Shaping a minibinder for a DUF6036 protein

The target is a DUF6036 domain-containing protein from Rhodocyclales, and the sequence used here may be just one domain of it. Its binding site is made mostly of helices and loops, with nonpolar, polar and charged side chains close together.

The target sequence: MNTPMTDAILQLFSNLGEELARRQVPPGAVHAYIFGGCAVHLYAQSRASTDVDAEFAYPQPLKSELMLILADLPPVDYDDPEEGPSQLAYDPTFNPTLGPLHMDYQDHAVPLEGIRESPVVVMLPSIEDIALSKLGRLGDVDLEDILTLLALPEASWERFEQLALEAAKYYVGPDLTPNLAHVRRKFDERRPS

The starting binder, 63 residues long: MRRRYKVRGVLRKNGEKIDLDEIVDLEVDDDDDDEDIVAAIDLEFSDEFADENSTLIIRVKKL

Predicted structure:
């Protein structure tokens, strides 16, 4: 059973898929990889979000049309159990090439069910890849998201660390090792002995 | 000024994955930010390696 926010995420991407289908884009041509608070919610339902952060993989000729459609994609309304009436909108300012991401994260991702016969396939990156994506800025919410994700039973600190060290080799921002050490300290404080 | 970047690219075409690993030398202005630089590198790699049936992802590190 999906949360209202999960249904809103699926509806937003279903709406995108309908626009692409009207333009004769074949099923499966566009992959949308979800990040940010929506990705955390899909795994842990720990908090709500109003923005959808995504990286898209698509054939080159489609780029301009996809960007125009995304710029005009209407928000989806939903009722959050804690926050009440809410909106979910695609965030055009999210730029994953500026954040730390593992080069192979797309191979770690799995398709999210709930949209059929659509030009858009929604992809959920691995827990550790989503956590890594928050390691660059590492604000208070980013840190809490990372710790929430790494507390999940299927998560692995060792895998997260490996991905972070590999991603650091090709990260445009500052050195990730201080942030990784900070997360390690907080992770250890929460870990049962 | 001239700056060097280490660039890793992953090109996906027809179910195949091709790894690219290059050092790129760019003329950059004082007010170019990271987004400008990554966009310029992405365009250069797309022009050289990508075609109408491929997707390209890059990651960049300053040297």
């Amino acid at each position: 059973m999906n949360t209202p926010m999960t249904d809103a995420i699926l509806q937003l991407f279903s709406n995108l898929g309908e626009e692409l289908a009207r333009r004769q884009v074949p099923p499966g041509a566009v992959h949308a990889y979800i990040f940010g608070g929506c990705a955390v919610h899909l795994y842990a339902q720990s908090r709500a979000s109003t923005d959808v952060d995504a990286e898209f993989a698509y054939p080159q000729p489609l780029k301009s049309e996809l960007m125009l459609i995304l710029a005009d994609l209407p928000p989806v309304d939903y009722d959050d159990p804690e926050e009440g009436p809410s909106q979910l909108a695609y965030d055009p300012t999210f730029n994953p090439t500026l954040g730390p991401l593992h080069m192979d994260y797309q191979d770690h991702a799995v398709p999210l069910e709930g949209i059929r016969e659509s030009p858009v396939v929604v992809m959920l990156p691995s827990i550790e890849d989503i956590a890594l994506s928050k390691l660059g800025r590492l604000g208070d919410v980013d840190l809490e998201d990372i710790l929430t994700l790494l507390a999940l039973p299927e998560a692995s600190w060792e895998r997260f660390e490996q991905l972070a060290l590999e991603a650091a080799k090709y990260y445009v921002g500052p050195d990730l090792t201080p942030n990784l050490a900070h997360v390690r300290r907080k992770f250890d404080e929460r870990r049962p002995s | 000024m001239r700056r060097r970047y280490k660039v890793r690219g992953v090109l996906r075409k027809n179910g195949e994955k091709i790894d690219l690993d290059e050092i790129v030398d760019l003329e950059v202005d004082d007010d170019d930010d990271d987004e400008d630089i990554v966009a310029a590198i992405d365009l250069e790699f797309s022009d050289e390696f990508a075609d109408e049936n491929s997707t390209l992802i890059i990651r960049v590190k300053k040297l």

The binder's three strands reach target residues that include L101, M103, D104, Q106, D107 and Y170, while its helix meets the target's T97, L98 and V172. Each round mutates the best design so far, which we call the baseline. All structures and outcomes here come from computational prediction and assessment of the interface, not from measurement.

Binder R59, on the third strand, forms a salt bridge with target E55 and lies against L101, M103 and Y170. What happens when R59E reverses its charge? Predicted binding is weaker, and the baseline stays. The mutant cannot be placed reliably on the target, so we can only infer that a carboxylate is poorly suited to nonpolar neighbours and a nearby acid.

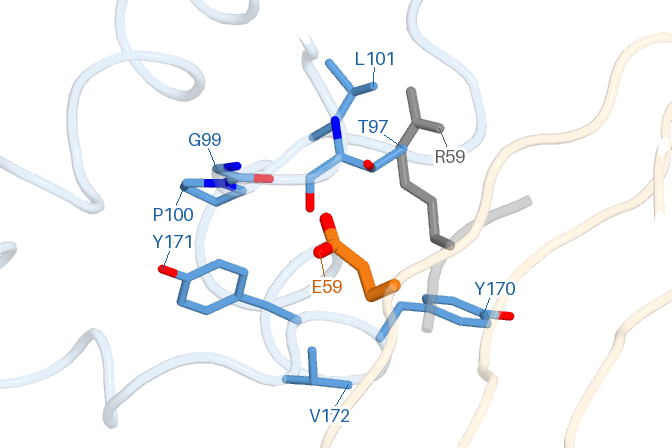
R59E is shown with the old side chain in gray, the new one in orange, and target residues including L101, Y170 and V172 in blue. The close-ups each come from a single predicted structure, whose polar contacts are dashed; the text goes by what most predictions agree on, which may be fewer bonds.

On the binder's helix, S46 just grazes target Q60. Does an acid here, S46D, make a difference? Predicted binding is about the same, so serine remains. The aspartate only brushes target Q60 and K63, probably too lightly to make a useful charge pair with the lysine.

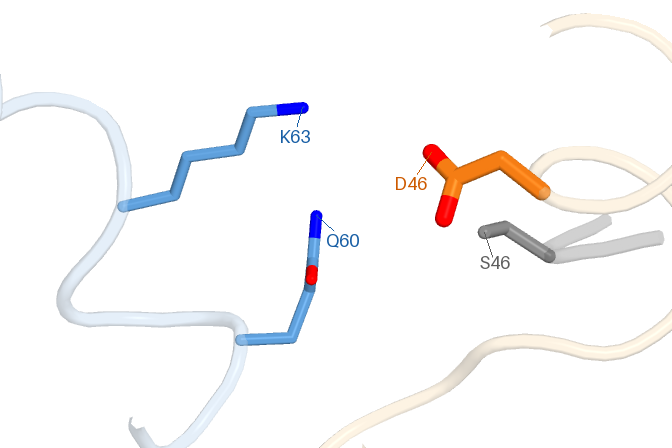
S46D is shown beside target Q60 and K63.

Binder R8, on the first strand, rests on target M103 and Y170. What does the much shorter side chain of R8V do? It leaves predicted binding essentially unchanged and is not kept. Valine reaches target Y170 but not M103. Elsewhere, binder D21 loses its hydrogen bond to target Y170 and binder I57 gains contact with target Y105, so gains and losses may cancel.

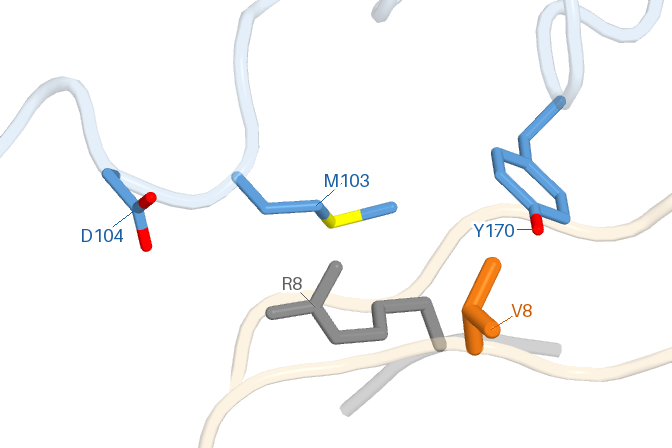
R8V is shown with target M103, D104 and Y170.

Binder E35 leans from the helix onto target L98. What if E35Q removes its charge? There is no real change in predicted binding, and the baseline stands. Glutamine meets the same leucine, which suggests that this contact does not depend on the charge.

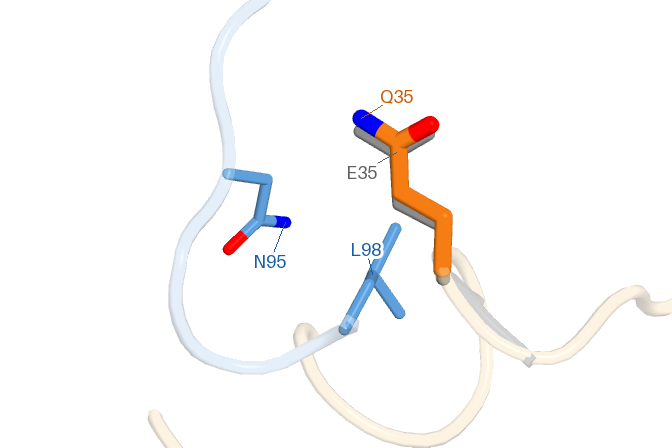
E35Q is shown near target N95 and L98.

Return to binder R59, with its salt bridge to target E55 and its contacts with L101, M103 and Y170. How does R59L fare? Predicted binding is much stronger, and this becomes the baseline. Leucine settles against target T97, L101 and M103, and binder V38 gains contact with target V172, although binder V60 loses a backbone hydrogen bond to target Y170. This largely nonpolar patch seems to prefer a hydrophobic side chain to either charge, even at the price of a salt bridge.

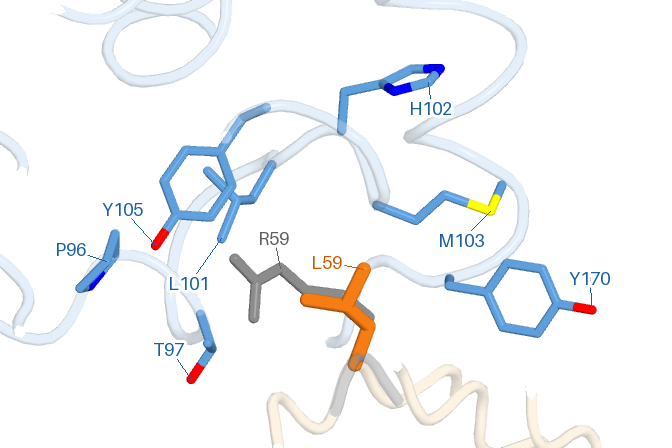
R59L is shown among target residues including T97, L101 and M103.

With L59 in place, binder R8 still lies on target M103 and Y170. What do you expect from R8L? Predicted binding becomes much weaker, and arginine stays. No dependable model of the complex emerges, so contacts cannot explain the drop. Since valine was tolerated in the starting design, the effect may depend on side-chain shape or on the surrounding sequence.

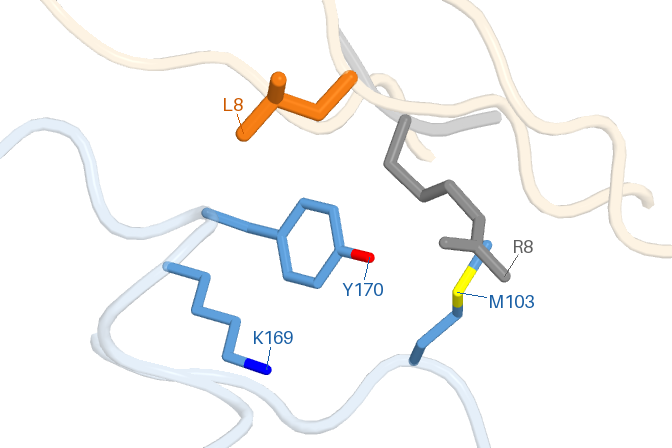
R8L is shown with target M103, K169 and Y170.

On the third strand, binder K61 hydrogen-bonds to the backbone of target A168 and runs alongside K169 and Y170. Where does K61H take us? It gives much weaker predicted binding and is set aside. The binder's position becomes uncertain, but a plausible reading is that histidine, shorter and mostly neutral, cannot reach that backbone as the flexible lysine does.

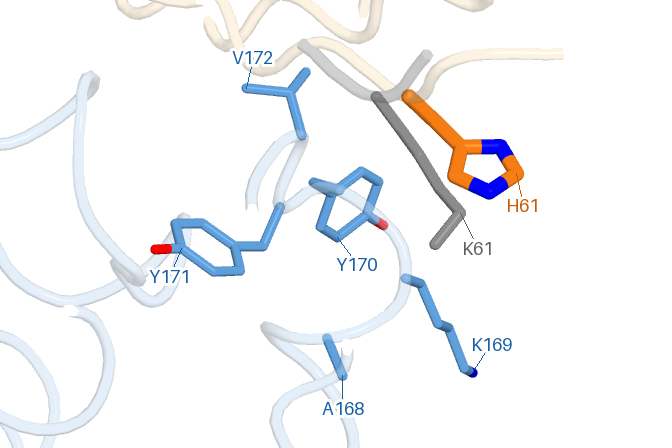
K61H is shown beside the target stretch from A168 to V172.

Now take K6G, E35D, D51E and K61M together. Binder K6, on the first strand, contacts target Y170, binder E35 meets target L98, and the binder's loop residue D51 skims target Q60. Binder K61 has the contacts we just saw. What is the combined effect? Predicted binding is far weaker, and none is kept. There is no trustworthy arrangement to inspect and no way to single out a cause. Glycine may loosen the strand, and methionine cannot donate lysine's hydrogen bond.

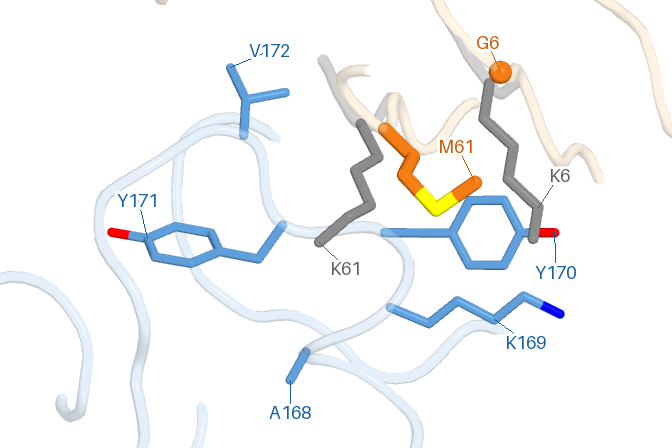
K61M and K6G are shown with target residues A168 through V172.

Binder D21, on the second strand, hydrogen-bonds to target Y170. The binder's helical D34 touches target V172, and its loop residue E52 touches target P61. What comes of D21E, D34N and E52D? Predicted binding is stronger, and all three enter the baseline. Each keeps its partner, and E21 now also lies against the tyrosine. Its extra reach may help, as may removing a charge beside the target's valine, but this round cannot separate them.

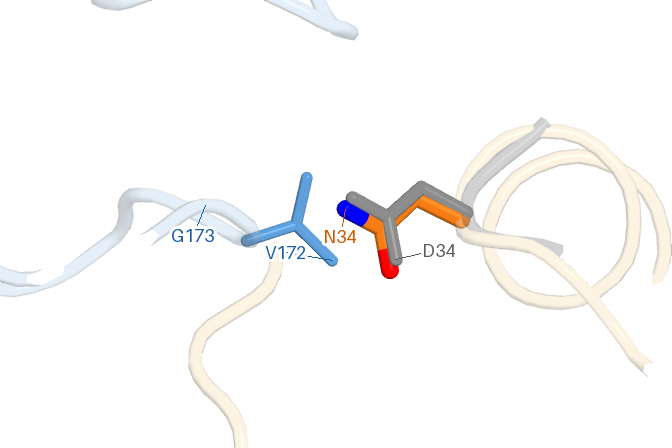
D34N is shown next to target V172 and G173.

Binder D19, also on the second strand, has no lasting contact with the target. Does D19Y matter? It yields stronger predicted binding and is carried forward. The tyrosine lies against target M103 and hydrogen-bonds to D104, while binder T55 loses contact with target Y58. Tyrosine probably suits this boundary because it offers a ring to the methionine and a hydroxyl to the aspartate, while removing a negative charge near an acidic surface.

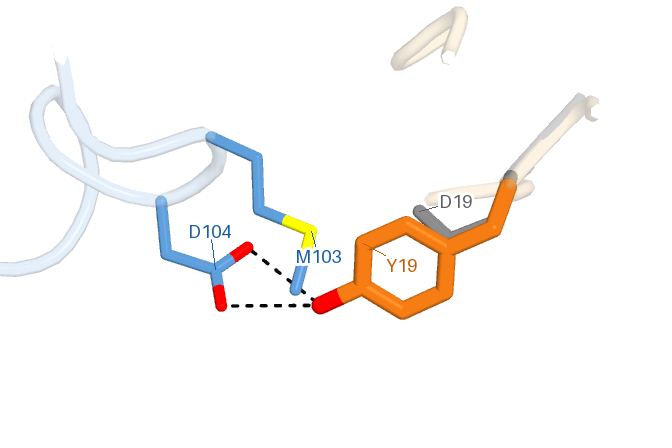
D19Y is shown with target M103 and D104.

Consider R8L, D33G, A50L and I58V as a set. Binder R8 still contacts target M103 and Y170, the binder's loop residues D33 and A50 have no consistent target partner, and its third-strand I58 only grazes target T97. Which way does this go? Predicted binding is stronger, and all four join the baseline.

Binder L8 keeps both of arginine's partners, and binder L50 now reaches target Q60. The binder's G33 and V58 add no contacts, and its Y19 keeps the hydrogen bond to target D104 but no longer presses against it. Recall that R8L alone made predicted binding much weaker. The mutations adopted since then, or its companions here, may accommodate the leucine, but we cannot say that it causes the gain.

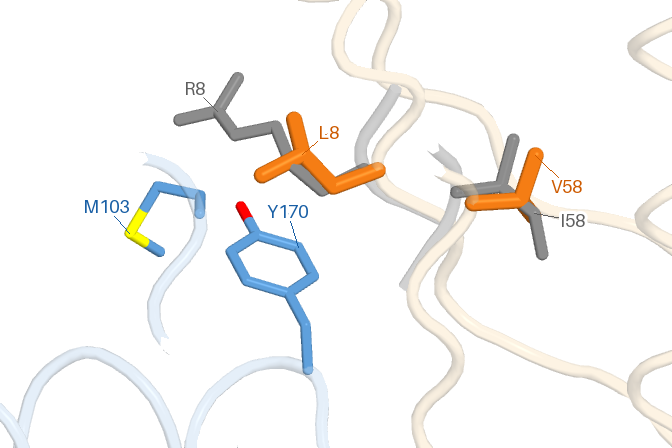
R8L and I58V are shown with target M103 and Y170.

The next round combines E44I, L59M, V60M and K62E. The binder's helical E44 has no regular target contact, and its L59 sits on target T97, L101 and M103. Binder V60 now makes backbone hydrogen bonds with target Y170, Y171 and V172, and both it and binder K62 touch that valine. What follows? Predicted binding holds about level, so the baseline is retained.

Binder M59 meets target L101, M103 and Y170, binder M60 preserves the backbone pairing, and the binder's I44 and E62 make no steady contact. Methionine appears to be another acceptable hydrophobic residue at position 59, though effects within the group could offset one another.

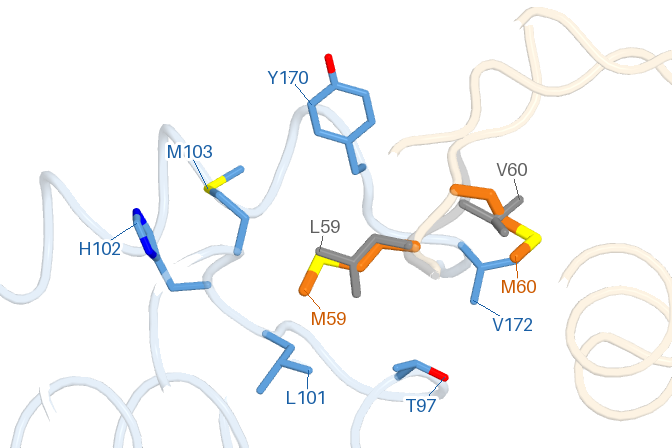
L59M and V60M are shown among target residues including L101, M103, Y170 and V172.

Binder R12, on the first strand, hydrogen-bonds to target Q106 and forms a salt bridge with D107. The binder's K6, N34 and E35 touch target Y170, V172 and L98, respectively. How does the design respond to K6L, R12Y, N34Y and E35L? Much weaker predicted binding results, and the set is dropped.

New contacts do form: binder Y12 touches target Q106 and hydrogen-bonds to D107, binder Y34 engages target T97 and L98, and binder D42 pairs with target K63. But the binder's L6 and E21 are out of contact with target Y170, its L35 shifts to target N95, and its V38 leaves target L98. The interface seems to rearrange, with the new contacts failing to repay the losses, though no single mutation can be blamed.

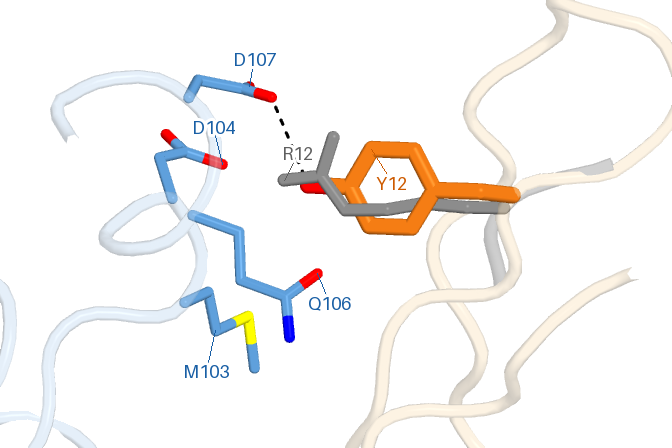
R12Y is shown with target M103, D104, Q106 and D107.

Binder V38 sits on the helix against target L98 and V172. What happens when V38G removes its side chain? Predicted binding is far weaker, so valine stays. Glycine makes no stable target contact, and the binder's D52 and K62 lose hold of target P61 and V172, respectively. Valine probably helps seat the binder on these nonpolar residues, and glycine may also destabilize the helix.

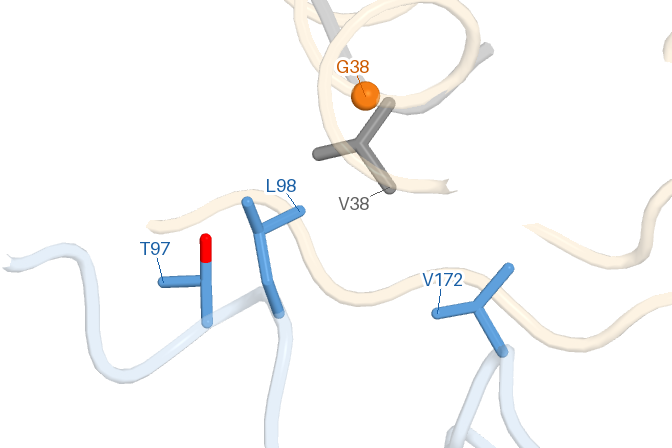
V38G is shown with target T97, L98 and V172.

Binder E21 both hydrogen-bonds to target Y170 and lies against it. What does trimming it with E21A do? Predicted binding hardly moves, and the baseline keeps glutamate. Alanine only brushes the tyrosine, so the hydrogen bond appears dispensable here. That is reason for caution in crediting D21E for the earlier gain.

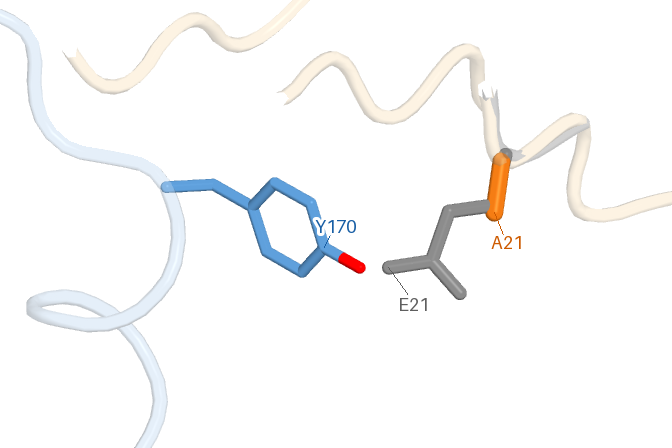
E21A is shown beside target Y170.

The best design overall carries R8L, D19Y, D21E, D33G, D34N, A50L, E52D, I58V and R59L. Its predicted binding is much stronger than that of the starting binder, and its interface is modelled with confidence.

Its sequence: MRRRYKVLGVLRKNGEKIYLEEIVDLEVDDDDGNEDIVAAIDLEFSDEFLDDNSTLIVLVKKL

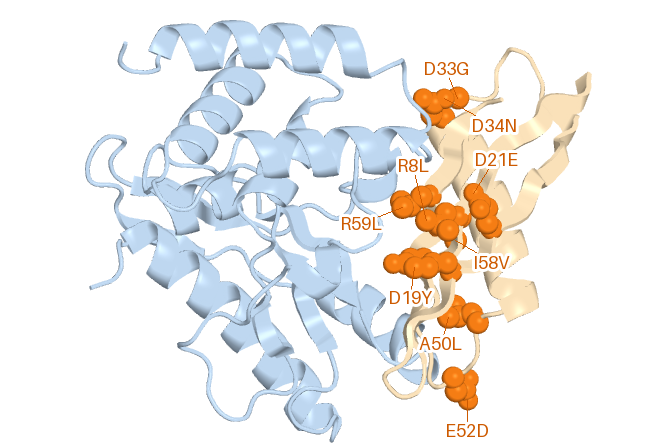
The whole final complex is shown with the target in pale blue, the binder in pale orange, and side chains that differ from the start as orange spheres.

So what does this target want from a binder? The predictions favor a hydrophobic side chain at binder position 59, facing target T97, L101 and M103, with leucine best supported and methionine apparently tolerated. They favor valine over glycine at binder position 38, against target L98 and V172, and tyrosine at binder position 19, spanning target M103 and D104. They also favor keeping binder K61 beside target K169 and Y170.

Other features are present in the best model but untested in isolation: binder V60 pairs its backbone with target Y170 through V172, and the binder's R12 and K17 supply positive charge to the target's acidic D104 and D107 patch. Leucine at binder position 8 depends on context, while the charge at 35 and the hydrogen bond from 21 seem optional. The predictions argue against a charged residue at 59, glycine at 38 and histidine at 61, and they advise care when replacing several established contacts at once.